User: A loop proline on the divalent-cation tolerance protein CutA from Thermus thermophilus sits against two helices of a 69-residue minibinder.

The target is: MEEVVLITVPSEEVARTIAKALVEERLAACVNIVPGLTSIYRWQGEVVEDQELLLLVKTTTHAFPKLKERVKALHPYTVPEIVALPIAEGNREYLDWLRENTG

The starting binder is: GREERLLREQIAGLTERLKALPPDDPAREPVISEIRQLLRALGGIPAENAEEKAERRALYAAVVKAFAQ

Here is the predicted structure of the unmutated complex.
């Protein structure tokens, strides 16, 4: 039901633009923007290193399909990292707030 | 290099054109589609140095703001 979605973004400006759109459109109740991400990955046969940011997106299973399509529409990467993790447990009052502000 | 810079310039020009269109204008969609094709091409070219990386970050910021408009 409740999910944290991990999204990697290339800069603070992209992070803020995507985060605001998701909250304003009620696709997420909250987005935390976590700076200082070093991404090391293989791309086209080479190991590359980038400085990025991580979005911690608080949302629901119901909102996720539209959230994913919205992020894909905004994100400058061709294959953006969008990974949903279920929230197994939490403070009930917080999770209630999350559901009330999503959708 | 030159190919990477030309792609960035093309994307920047289209981004300015997109920003000039009203948010509900149906002419936005073909411009968005063209920007996405060029972004795909740019993604296939490694940034050669710190200056090119910084230019890409600035370009991405402008593109995403225009997409979100």
């Amino acid at each position: 039901m409740e999910e944290v979605v991990l999204i990697t973004v290339p800069s603070e400006e992209v992070a803020r633009t995507i985060a605001k759109a998701l909250v304003e459109e009620r696709l997420a109740a909250c987005v935390n923007i976590v700076p200082g991400l070093t991404s090391i990955y293989r791309w086209q046969g080479e190991v590359v290193e980038d400085q990025e940011l991580l979005l911690l997106v608080k949302t629901t299973t119901h909102a996720f399909p539209k959230l994913k399509e919205r992020v894909k529409a905004l994100h400058p990467y061709t294959v953006p990292e969008i990974v949903a993790l279920p929230i197994a447990e939490g403070n009930r009052e917080y999770l209630d707030w999350l559901r009330e502000n999503t959708g | 290099g030159r190919e990477e810079r030309l792609l960035r310039e093309q994307i920047a020009g289209l981004t300015e054109r997109l920003k000039a269109l009203p948010p509900d204008d149906p002419a936005r969609e073909p411009v968005i589609s063209e920007i996405r094709q060029l972004l795909r091409a740019l993604g296939g070219i490694p940034a050669e140095n710190a200056e090119e990386k910084a230019e890409r970050r600035a370009l991405y910021a402008a593109v995403v703001k225009a997409f979100a408009q």

What surrounds that proline?

Reply: Target Pro76 meets binder Leu39 from helix 2, and Tyr60 and Val64 from helix 3. All structures and binding effects here come from computation, not measurement.

User: Binder Val64 also touches target Val14, Thr17 and Leu74. Is the valine 64 to leucine variant worse at binding than the start?

Reply: Yes, it is predicted to be far worse, with no reliable bound arrangement. The longer leucine may not fit among those residues, so valine stays.

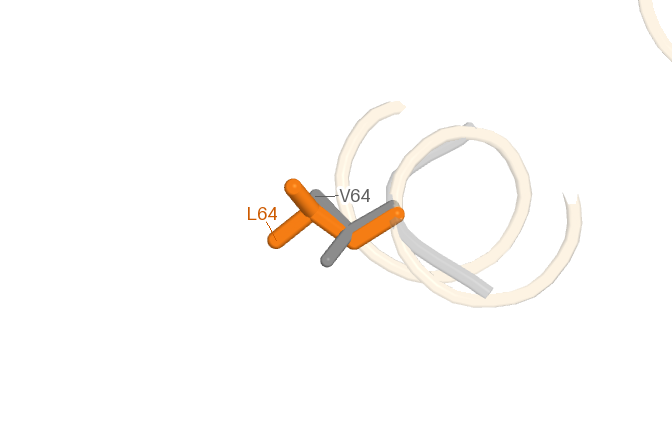
Valine 64 to leucine, with the old binder overlaid on the new pose; old side chains are gray, new ones orange and target residues blue, though none is near enough to appear here. Each close-up shows one of several predicted models, with close polar atoms joined by dashes; a bond that most other predictions lack is treated as absent in the text.

User: Binder Gly43, in helix 2, makes a backbone hydrogen bond to target Trp43. What does glycine 43 to glutamine do to the strength of the complex?

Reply: It is predicted to strengthen it, and the edit is kept. Glutamine hydrogen-bonds to the backbone of target Pro76 and Thr78, and to the Thr78 side chain. Its amide probably helps by reaching polar groups that glycine cannot.

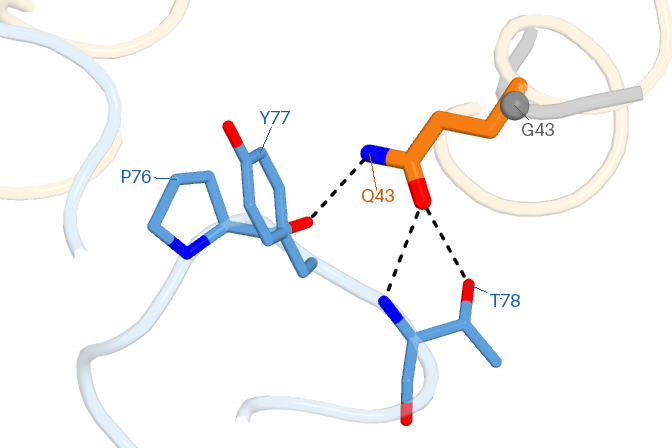
Glycine 43 to glutamine, beside target Pro76, Tyr77 and Thr78.

User: Binder Arg57, in helix 3, only grazes target Pro10, Ser11 and Gln51. Is binding lower or higher after arginine 57 to phenylalanine?

Reply: Predicted binding is lower, so arginine stays. The ring rests on target Pro10, and binder Lys65 gains packing and a salt bridge with target Glu13. These gains don't explain the loss, though the partly polar surroundings may suit an aromatic ring poorly.

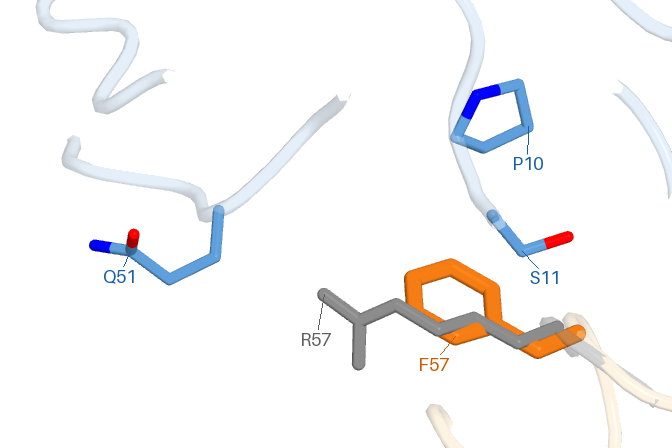
Arginine 57 to phenylalanine, near target Pro10, Ser11 and Gln51.

User: In the best design so far, binder Val64 contacts target Val14, Thr17 and Pro76, while binder Lys65 brushes Thr17. Which way does affinity shift with valine 64 to threonine plus lysine 65 to arginine?

Reply: Sharply upward in the prediction, and both edits carry forward. Thr64 sits against target Val14, Thr17 and Leu74 and hydrogen-bonds to the Leu74 backbone. Arg65 only skims target Glu13 and Thr17, while binder Arg36 gains a hydrogen bond to the backbone of target Lys72. This variant alone cannot divide the credit.

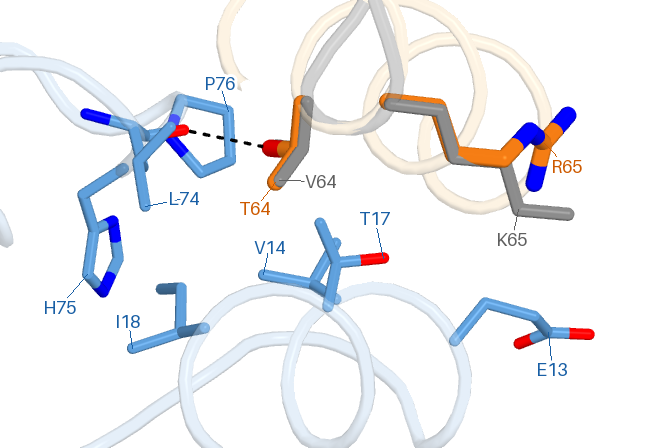
Valine 64 to threonine and lysine 65 to arginine, with target residues including Glu13, Val14, Thr17 and Leu74.

User: From that light contact with target Glu13 and Thr17, what is the net effect of reverting binder arginine 65 to lysine?

Reply: Essentially none is predicted, and arginine is retained. Lysine just reaches target Thr17. Either positive side chain seems to serve, which points to threonine as the source of the preceding gain.

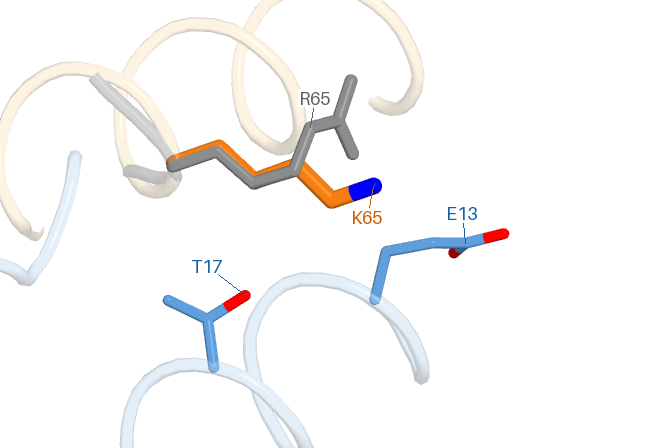
Arginine 65 to lysine, near target Glu13 and Thr17.

User: Binder Thr64 has its packing and its hydrogen bond to target Leu74. Does the threonine 64 to valine variant bind worse than the best design so far?

Reply: Yes, modelled binding is worse, so threonine stays. Valine contacts target Val14, Thr17 and Pro76 but cannot make that bond. Binder Arg36 also trades backbone bonds with target Lys72 and Ala73 for one with Tyr77, and binder Arg57 settles against target Pro10. Since valine and threonine are similarly shaped, the hydroxyl likely makes the difference.

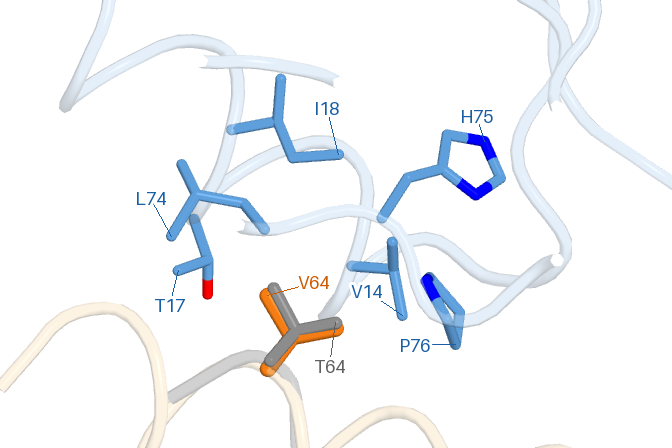
Threonine 64 to valine, with target residues including Val14, Thr17, Leu74 and Pro76.

User: Binder Arg40, in helix 2, lies against target Thr78, and binder Pro46, in a loop, grazes target Gln44. What do arginine 40 to alanine and proline 46 to arginine together do to the complex?

Reply: They are predicted to weaken it greatly, and neither is kept. No dependable placement emerges. Lost packing on Thr78 or a loosened binder loop could be responsible.

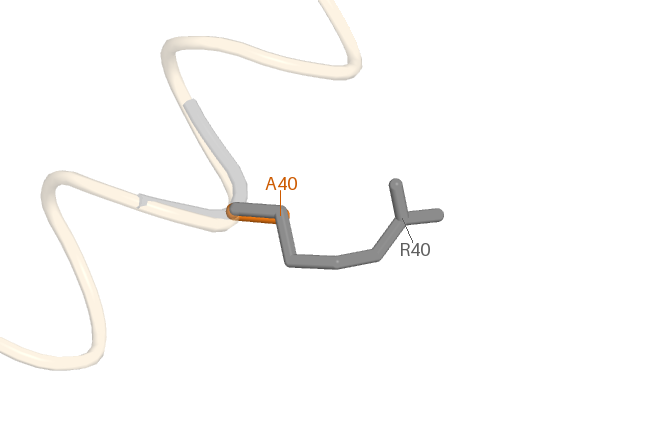
Arginine 40 to alanine, with the old binder overlaid on the new pose and no target residue close enough to draw.

User: Binder Asp24, in a loop, has no consistent target contact, and Pro46 has that faint one with target Gln44. Is binding lower or higher after aspartate 24 to glycine with proline 46 to arginine?

Reply: Far lower, as computed, so both are dropped. The binder again lacks a convincing position. The shared proline edit is a suspect, although neither pair isolates it.

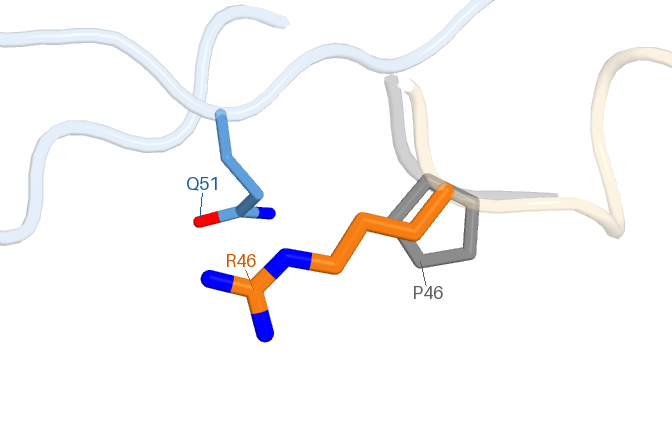
Proline 46 to arginine, near target Gln51, with the old binder overlaid on the new pose.

User: Binder Thr64 nestles among target Val14, Thr17 and Leu74. In which direction does threonine 64 to alanine move affinity?

Reply: Expected affinity drops steeply, and threonine remains. Alanine keeps only the Val14 contact. It seems too small, as leucine seems too large, while valine fits but lacks the hydroxyl.

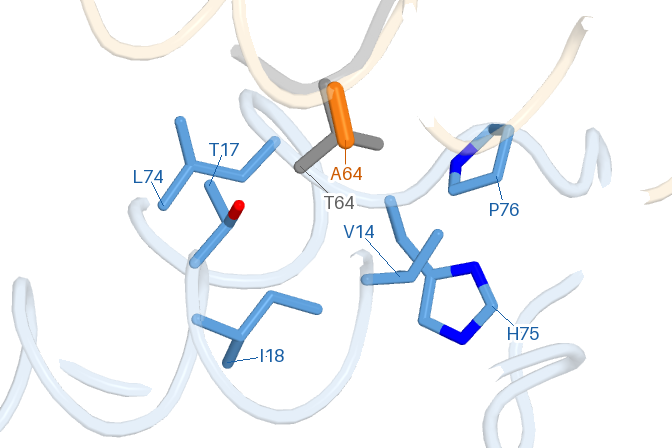
Threonine 64 to alanine, with target residues including Val14, Thr17 and Leu74.

User: Binder Leu39 leans on target Pro76. What is the net effect of leucine 39 to histidine?

Reply: A large predicted loss of binding, so leucine stays. There is no trustworthy pose to inspect, but a polar ring may be a poor substitute for leucine against the nonpolar face of proline.

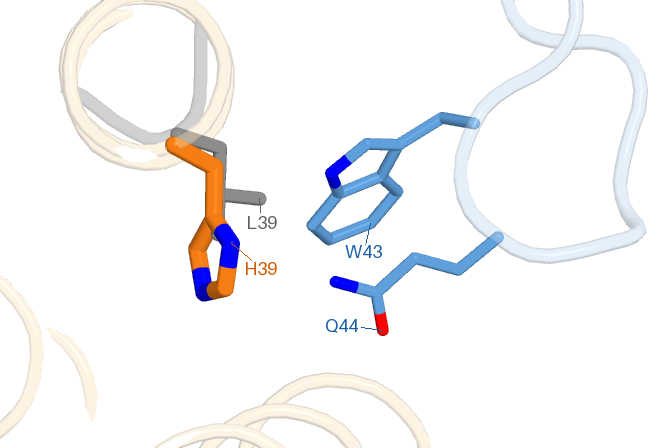
Leucine 39 to histidine, near target Trp43 and Gln44, with the old binder overlaid on the new pose.

User: Binder Arg57 still only skims target Pro10, Ser11 and Gln51. Is the arginine 57 to lysine variant worse at binding?

Reply: No, it is predicted to be better and becomes the best design so far. Lysine lies against Pro10 and hydrogen-bonds to the Gln51 backbone. Phenylalanine also reaches Pro10, so the benefit probably comes from combining that packing with a well-placed polar tip.

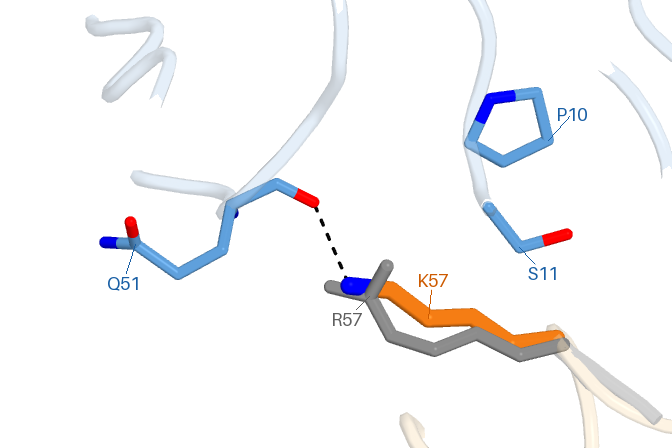
Arginine 57 to lysine, beside target Pro10, Ser11 and Gln51.

User: Binder Thr64 bonds to target Leu74, and Ala68, further along helix 3, brushes target Thr17, Arg70 and Leu74. What do threonine 64 to alanine and alanine 68 to arginine do to the strength of the complex?

Reply: They weaken it severely in the prediction, leaving no reliable pose, and neither is kept. Alanine at 64 is already costly alone, so the arginine's own effect is unknown.

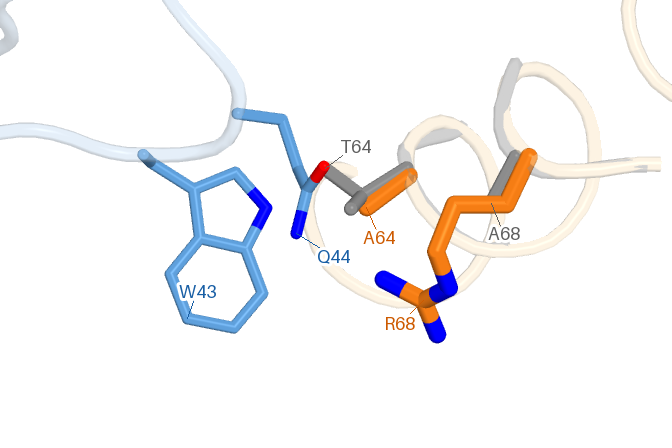
Threonine 64 to alanine and alanine 68 to arginine, with target Trp43 and Gln44 and the old binder overlaid on the new pose.

User: Binder Pro46 has no stable target contact in the best design so far. Is binding lower or higher after proline 46 to arginine alone?

Reply: Predicted binding is much lower, with no settled placement, so proline stays. Contacts don't explain this, but proline's rigidity may shape the loop between helices 2 and 3. This edit could account for the losses in both earlier pairs containing it.

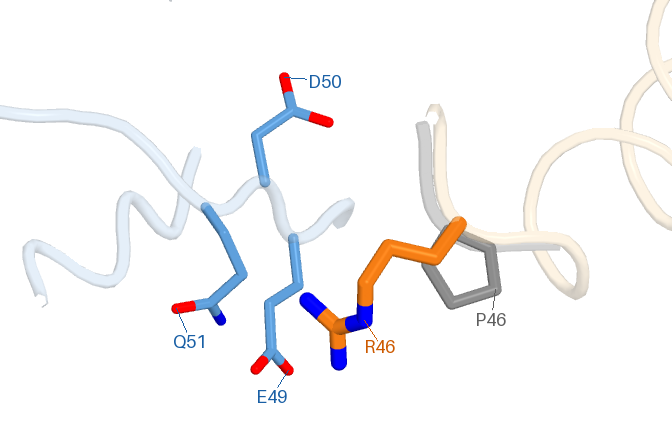
Proline 46 to arginine, near target Glu49, Asp50 and Gln51, with the old binder overlaid on the new pose.

User: Binder Ala61, in helix 3, rests against target Glu13. Which way does affinity move when alanine 61 to glycine accompanies proline 46 to arginine?

Reply: Far downward, as modelled, and neither edit is adopted. The bound arrangement is uncertain. Glycine can destabilize a helix, but the proline edit alone suffices for a large loss.

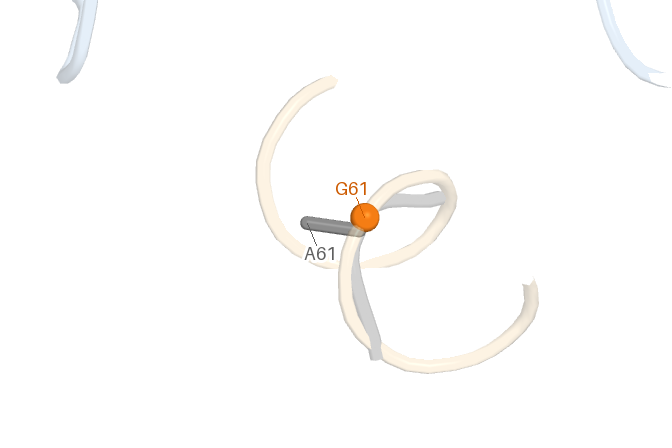
Alanine 61 to glycine, with the old binder overlaid on the new pose and no target residue within drawing range.

User: Which design is best overall?

Reply: The one carrying glycine 43 to glutamine, arginine 57 to lysine, valine 64 to threonine and lysine 65 to arginine. It is predicted to bind far better than the start, with a confidently modelled interface.

Its sequence is: GREERLLREQIAGLTERLKALPPDDPAREPVISEIRQLLRALQGIPAENAEEKAERKALYAAVTRAFAQ

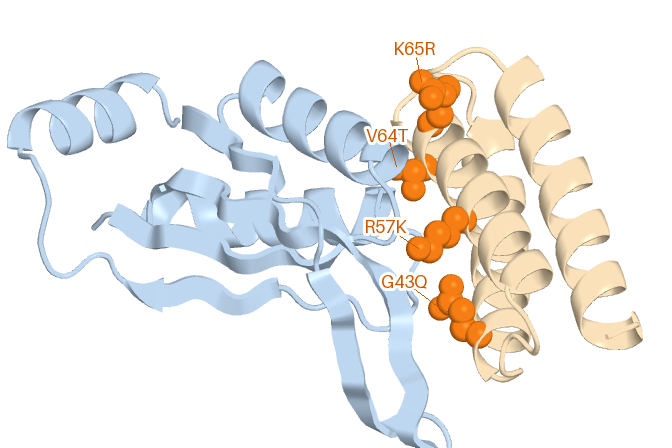
The whole final complex, with the target pale blue, the binder pale orange and side chains that differ from the start as orange spheres.

User: What does this target want from a binder?

Reply: The predictions favor nonpolar packing around target Pro76 and Leu74, here from binder Leu39, Tyr60 and Phe67, together with hydrogen bonds to the target's backbone. On the binder, they favor glutamine's amide at 43, lysine's slender chain and amine at 57, and threonine's compact shape and hydroxyl at 64.

Binder Arg36 and Lys53 add backbone bonds, and Arg40 and Ala61 add packing, though, like Tyr60 and Phe67, none is edited alone. Binder Arg65 forms a salt bridge with target Glu13 in the final model, but lysine fares about equally where they are compared.

The predictions argue against leucine or alanine at binder position 64, histidine at 39, phenylalanine at 57, and arginine in place of Pro46, even though that proline has little contact with the target.